Interviewer: A phenylalanine on a helix, near a leucine and a proline, stands out at this site on a STAS/SEC14 domain-containing protein. The binder is a nanobody, numbered sequentially rather than by an antibody scheme.

Target: MSNLLTFPFGKVTVHDNYIIVVMNEGIVVTPDFNSVLEDIAKTYFSNKAFVYITHRINSYSVDPNIYFKTSQITNLKGFAVVTGDKLYRDNVALEKTFFSKPFKSFAQLNKAIDWANNLLESN

Starting binder: EVQLVESGGGLVQPGGSLRLSCAASGGTFSNAVMGWFRQAPGKEREFVAAIITSSGGTAYADSVKGRFTISADNSKNTAYLQMNSLKPEDTAVYYCAKSSDVRRIDWGQGTLVTVSS

Backbone model:
């Protein structure tokens, strides 16, 4: 069972082990988003780990300072970016340098979901 | 359109220093990530250093920590890479990169650094 949460910045679908975030066209994602993410982590993942999956369907900007604080969320174990195109391999090259936990890009959403589930399996 | 012009490459002896510059034009500099990558002959391009222009936050590849320093001057729309204690393994074409949108990264044309005795 998944829950859909709608915000001014976009939509978050909460699954058992991961969230899927779709940001709206043209927004700027700032560190204020971390408060929303912390609330989600507390409300839906209070006693378990999860993975953040961002499905980049739209064009938007990210203030990269967010990644320092996002890395500090204790039960967040990884960050997956789904871009959908080979030409976007380099797109995350600079962003991942500021994230201190596993950070990986994918062409397909199902591959990111597989990675998330594998990452959360202990050993 | 974003244009990135690297300068400062050259030939230097092991243990020497160089300072690379990357002048950006077009687009927004004050809300960007500027970075340096390098590519040695026969190898894949690898990350070297990055800076967040709004806050000054930095990241470095392990192979250059303590030897290289990235900085930015927002008034000149320019990022710098100070390279100290250079080793033959640092020989590469160094590329400046700029990202200000999740779907785009802009690349310079590169500047050659050769470290040789």
């Amino acid at each position: 069972m998944s829950n859909l949460l709608t915000f001014p910045f976009g939509k978050v679908t909460v699954h058992d082990n991961y969230i899927i975030v779709v940001m709206n066209e043209g927004i700027v994602v700032t560190p204020d988003f971390n408060s929303v993410l912390e609330d989600i982590a507390k409300t839906y993942f209070s006693n378990k780990a999860f993975v953040y999956i961002t499905h980049r369907i739209n064009s938007y900007s990210v203030d990269p300072n967010i990644y320092f604080k996002t890395s500090q969320i204790t039960n967040l174990k990884g960050f997956a970016v789904v871009t959908g195109d080979k030409l976007y391999r380099d797109n995350v090259a600079l962003e991942k340098t500021f994230f201190s936990k596993p950070f990986k890009s994918f062409a397909q959403l199902n591959k990111a979901i597989d990675w998330a589930n594998n990452l959360l399996e202990s050993n | 359109e974003v244009q990135l012009v690297e300068s400062g490459g050259g030939l230097v002896q092991p243990g020497g220093s160089l300072r690379l510059s990357c002048a950006a034009s077009g687009g927004t500099f004050s809300n960007a990530v500027m970075g340096w990558f390098r590519q040695a002959p026969g190898k894949e391009r690898e990350f070297v250093a990055a800076i967040i222009t709004s806050s000054g936050g930095t990241a470095y590849a392990d192979s250059v920590k303590g030897r290289f320093t990235i900085s930015a001057d927002n008034s000149k729309n320019t990022a710098y890479l100070q390279m100290n204690s250079l080793k033959p393994e640092d020989t590469a074409v160094y590329y400046c990169a700029k990202s200000s949108d999740v779907r785009r990264i802009d690349w310079g044309q590169g500047t050659l650094v050769t470290v040789s005795s």

How do they meet?

Designer: Every structure and outcome here reflects a computational model's view of the interface, with nothing measured in a lab. That phenylalanine is target F98, which with L94 and P64 meets the binder's CDR1, CDR2 and framework. CDR3 reaches the target loop from R56 to V62. Each trial is compared with the parent sequence, the best design so far.

Interviewer: Binder G57 grazes target F98, and binder S99 grazes target L94. Does G57K+S99L tend to improve or spoil binding?

Designer: It greatly improves predicted binding and becomes the parent sequence. K57 rests against target F68 and L99 against target N91, while binder N31 gains hydrogen bonds to target D63 and N65. Longer side chains probably fill empty space, though neither change can be credited alone.

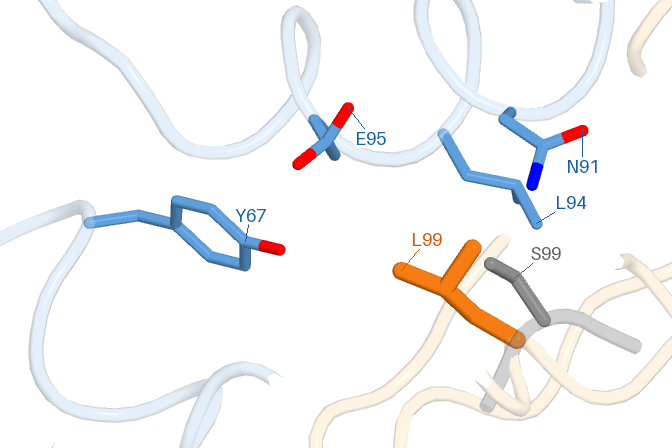
S99L, with the old side chain gray, the new one orange, and target Y67, N91, L94 and E95 blue. These views use one predicted model apiece and draw its polar contacts as dashes; the description keeps to bonds found in a majority of the models.

Interviewer: Binder S55 skims target N65, while binder R103 hydrogen-bonds to target Y88 and the I57 backbone. Does S55K+R103Y leave affinity intact?

Designer: No, predicted affinity drops sharply. No reliable pose emerges, so contacts cannot explain the loss.

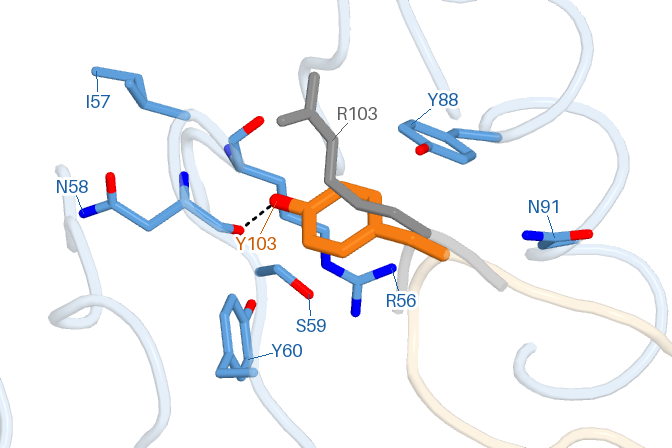
R103Y beside target R56 through Y60, Y88 and N91.

Interviewer: Binder A50 and I52 both touch target F98, and I52 also meets target P64. True or false: A50F+I52V would cost some binding.

Designer: True, much of the predicted binding is lost, and the binder has no dependable placement. A ring replacing alanine may crowd F98, but the shorter valine could also matter.

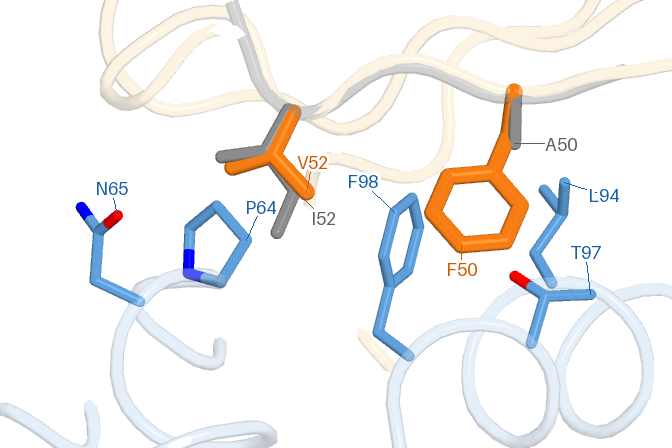
A50F+I52V laid onto the parent's pose, near target P64, L94, T97 and F98.

Interviewer: Binder S100 hydrogen-bonds through its backbone to target S61. Does S100V help or harm?

Designer: It helps predicted binding and is carried forward. V100 only brushes S61, but binder L99 now contacts target L94. The benefit may be indirect, with the branched valine steadying CDR3.

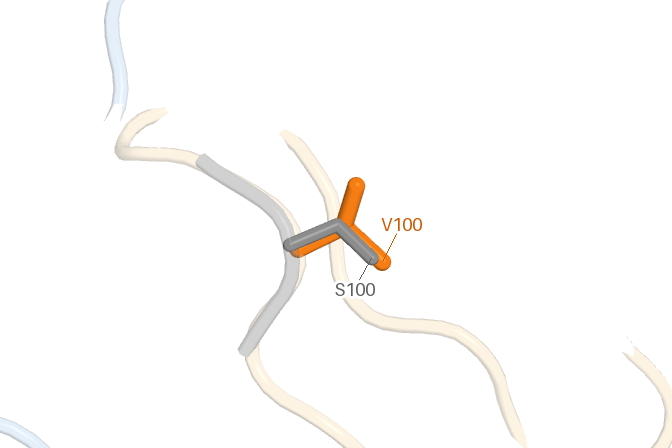
S100V, with no target residue close enough to draw.

Interviewer: Binder V102 lies against target R56 and Y60, and its backbone bonds to target N91 and the Y60 backbone. Does affinity survive V102Q?

Designer: No, computed affinity drops. Q102 hydrogen-bonds to R56, but both backbone bonds disappear, as do binder N31's contacts. One new polar contact apparently cannot make up for these.

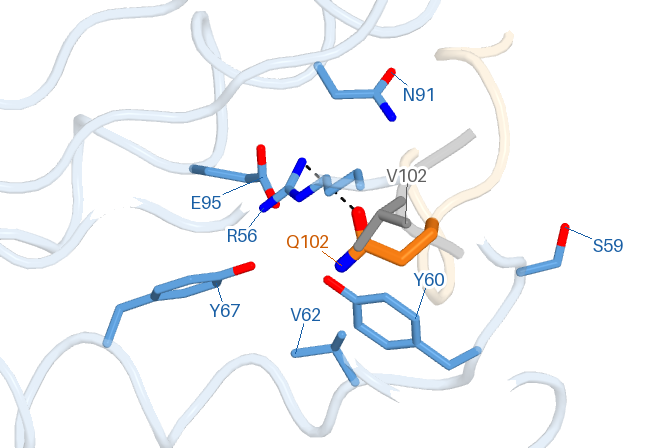
V102Q among target R56, Y60, V62 and N91.

Interviewer: Binder K57 now leans on target F98. True or false: K57F would weaken binding.

Designer: False, predicted binding is about the same, and the parent sequence keeps lysine. F57 hardly reaches F98, so an aromatic ring seems to add little here.

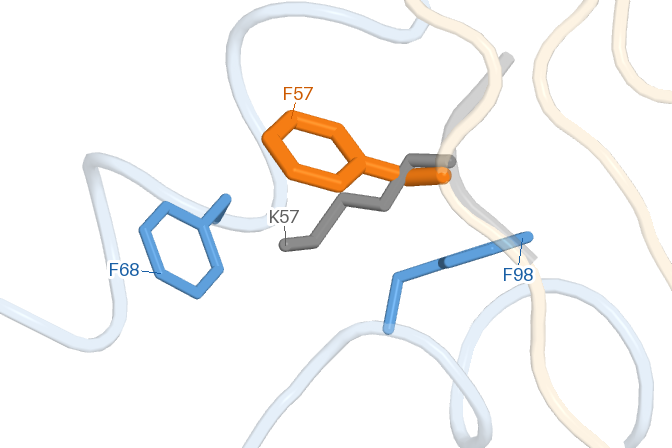
K57F near target F68 and F98.

Interviewer: Binder N31 hydrogen-bonds to target D63 and N65 and touches P64. Does N31T improve or spoil binding?

Designer: It is predicted to spoil it. T31 makes neither bond and only grazes P64. Threonine probably lacks the reach of asparagine's amide, which can both donate and accept hydrogen bonds.

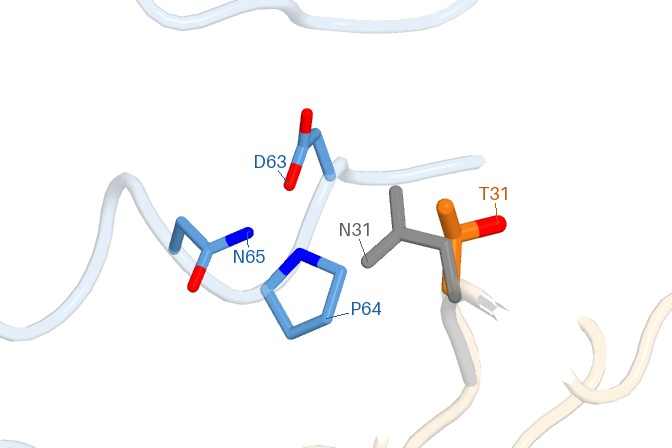
N31T beside target D63, P64 and N65.

Interviewer: Binder V102 pairs with target Y60. Binder R103 bonds to the backbone of target R56 and I57 and lies along N58, S59 and Y88. Does V102H+R103G preserve affinity?

Designer: No, modelled affinity falls steeply. H102 keeps the Y60 pairing, but G103 makes only glancing contacts, and binder R45 loses its salt bridge to target D90. Removing arginine is a likely cause, though this trial doesn't isolate it.

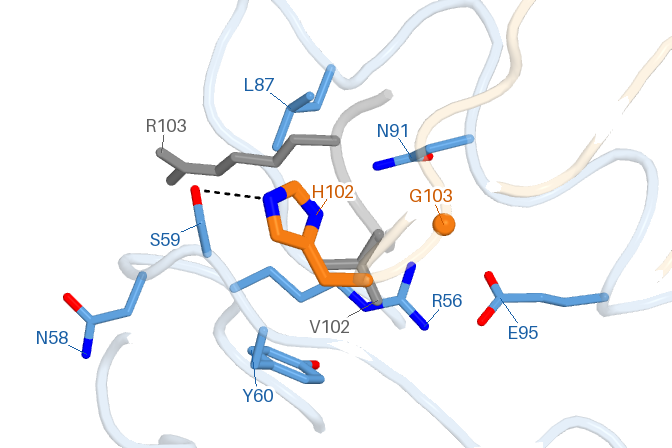
V102H+R103G with target R56, S59, Y60, N91 and E95.

Interviewer: True or false: R103L alone, replacing that arginine on the target loop, would cost binding.

Designer: True, and the predicted loss is large. L103 still touches target S59 and Y88, but its side chain cannot donate hydrogen bonds to the loop's backbone. Hydrophobic contact alone appears insufficient here.

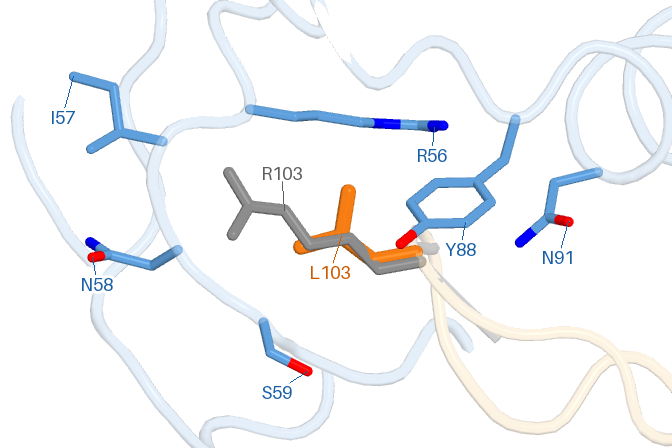
R103L near target R56, I57, S59 and Y88.

Interviewer: Binder N31 bonds to target D63 and N65, and binder V102 to target Y60 and N91. Is binding better or worse with N31T+V102L?

Designer: Far worse, in the prediction. T31 again loses its bonds, and L102 reaches target V62 but gives up the Y60 backbone pairing. Since N31T alone costs less, leucine seems to add harm, perhaps by displacing CDR3.

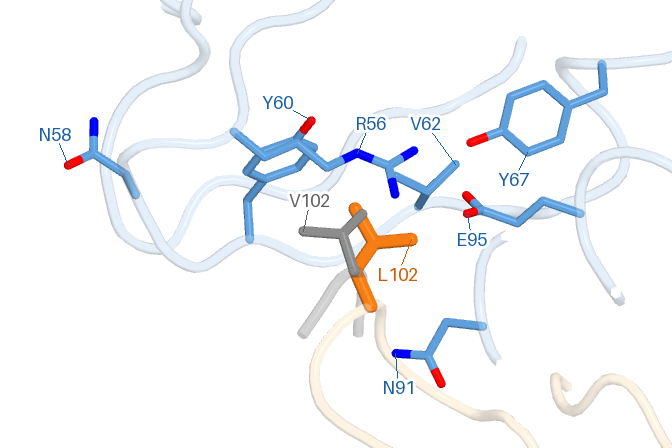
V102L among target R56, Y60, V62 and N91.

Interviewer: Binder T53 has no lasting target contact, while binder L99 sits against target N91 and L94. Is affinity intact after T53L+L99T?

Designer: No, expected affinity drops. L53 finds no steady partner either, T99 only skims L94, and binder N31 loses its contacts. The shorter side chain at 99 plausibly leaves a gap, although T53L could act indirectly.

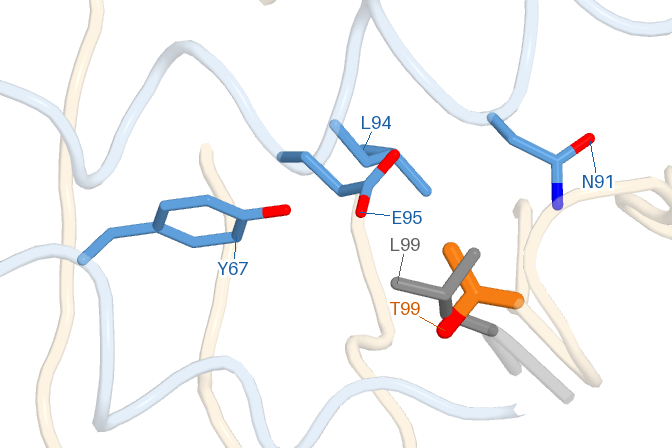
L99T near target Y67, N91, L94 and E95.

Interviewer: Binder I52 touches target P64 and F98. Binder D101 touches target S61 and bonds through its backbone to N91. True or false: I52E+D101E would lose binding.

Designer: True, computed binding declines. E101 adds a hydrogen bond to target S59, but binder N31 and S54 lose theirs to target N65. E52 stays against P64 and F98, where burying a charge may be costly. The two effects aren't separated.

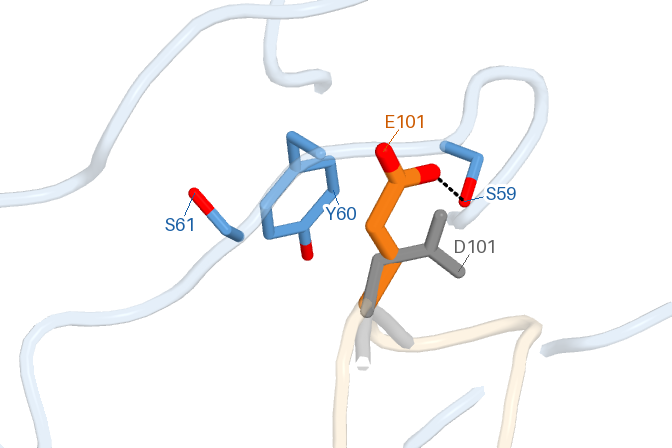
D101E beside target S59, Y60 and S61.

Interviewer: Binder A50 meets target F98, and binder V102 meets target R56 and Y60. Does A50W+V102I strengthen or weaken binding?

Designer: It greatly weakens predicted binding, leaving no trustworthy pose. Both variants with a large ring at 50 fare this way, which suggests crowding, but each carries a second change.

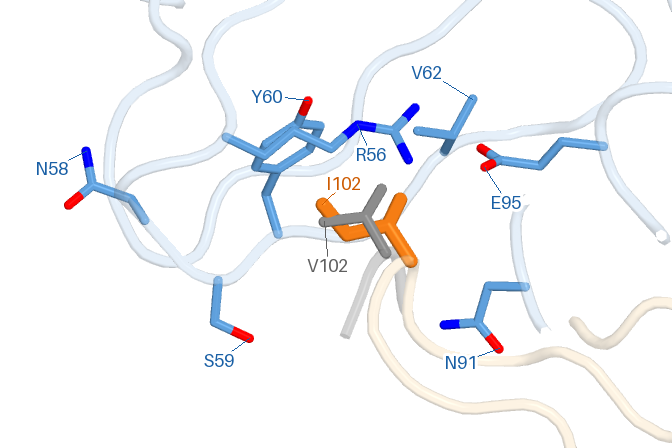
V102I with target R56, Y60, V62 and N91.

Interviewer: Binder L99 contacts target N91 and L94, and binder R103 holds the backbone of target R56 and I57. Does affinity hold with L99Q+R103H?

Designer: No, it is predicted to fall sharply. Q99 bonds to the backbone of target N91 and H103 to that of target N58. These bonds probably cannot replace leucine's packing and arginine's reach, and binder N31's contacts vanish too.

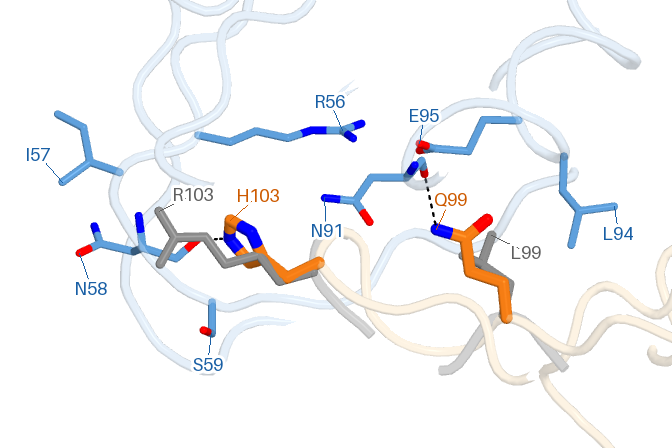
L99Q+R103H near target R56, I57, N58, N91 and L94.

Interviewer: Binder V33 touches target P64 and L94, and binder A59 touches target T97. True or false: V33M+A59G would cost binding.

Designer: False, it gains predicted binding and becomes the parent sequence. M33 keeps valine's contacts and adds target Y67, E95 and F98, while G59 only brushes T97 and F98. Flexible methionine plausibly fills the space between the helices, though glycine may contribute.

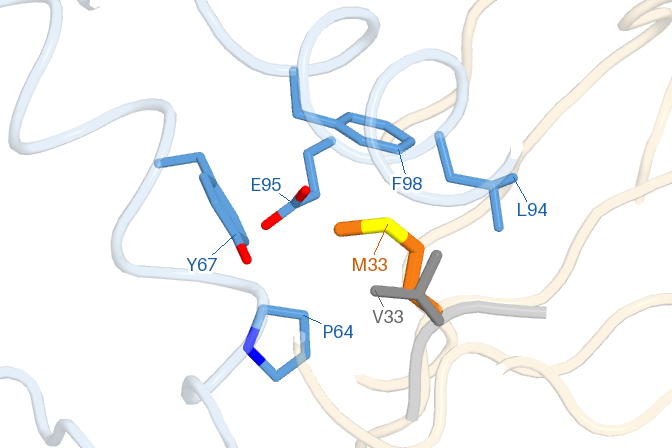
V33M among target P64, Y67, L94, E95 and F98.

Interviewer: Binder A32 makes glancing contact with target P64. Does A32Q improve or spoil binding?

Designer: It seems to do neither in the prediction, so alanine stays. Q32 touches P64 just as lightly, suggesting that its extra length goes unused.

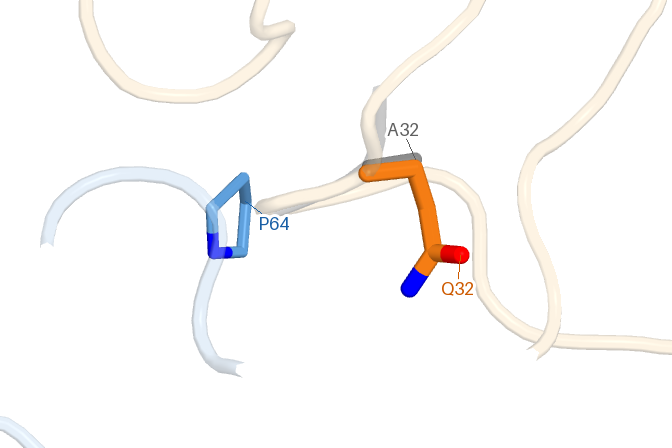
A32Q beside target P64.

Interviewer: Binder G59 lightly touches target T97 and F98. Does G59N leave affinity intact?

Designer: No, modelled affinity drops heavily. N59 presses on T97 and bonds to its backbone, but binder F47 loses contact with target A93 and L94, and binder F37 with target D90. The added bulk may lever the framework off the helix.

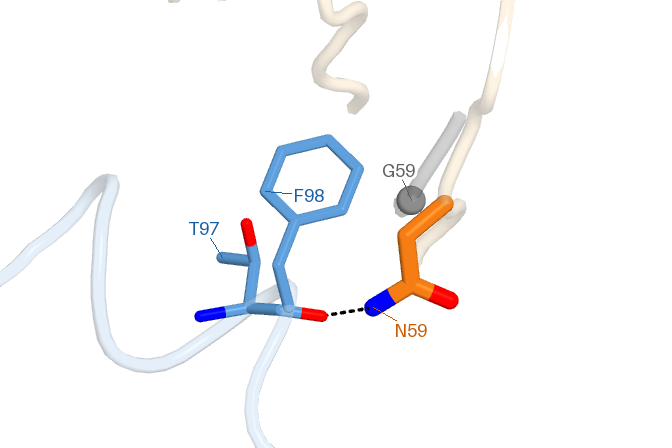
G59N beside target T97 and F98.

Interviewer: Which design comes out best overall?

Designer: The one carrying V33M+G57K+A59G+S99L+S100V, which has a confidently modelled interface and far better predicted binding than the start.

Its sequence is: EVQLVESGGGLVQPGGSLRLSCAASGGTFSNAMMGWFRQAPGKEREFVAAIITSSGKTGYADSVKGRFTISADNSKNTAYLQMNSLKPEDTAVYYCAKLVDVRRIDWGQGTLVTVSS

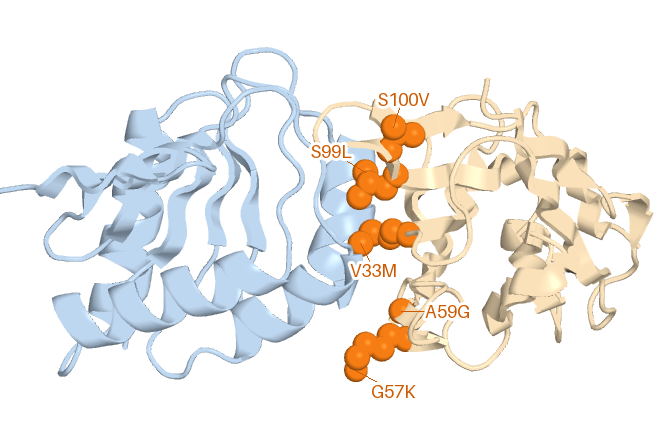
The whole final complex, with the target pale blue, the binder pale orange and side chains that differ from the start as orange spheres.

Interviewer: What does this target want from a binder?

Designer: The predictions favor hydrophobic cover over target P64, L94 and F98, supplied by binder M33, I52 and L99 with framework F37 and F47. Small residues at binder 50 and 59 seem to let those surfaces close, while 57 accepts lysine or phenylalanine.

Around that core, they favor specific polar contacts: binder N31's amide on target D63 and N65, binder V102's backbone paired with target Y60, and binder R103 reaching the backbone of target R56 and I57. Valine is preferred to serine at binder 100, despite little direct contact.

They argue against replacing binder N31, V102 or R103, or putting asparagine at 59. Less certainly, because those changes come in pairs, they disfavor large rings at 50, a negative charge at 52 and polar residues at 99. A new hydrogen bond is no predicted gain when it comes at the expense of these contacts.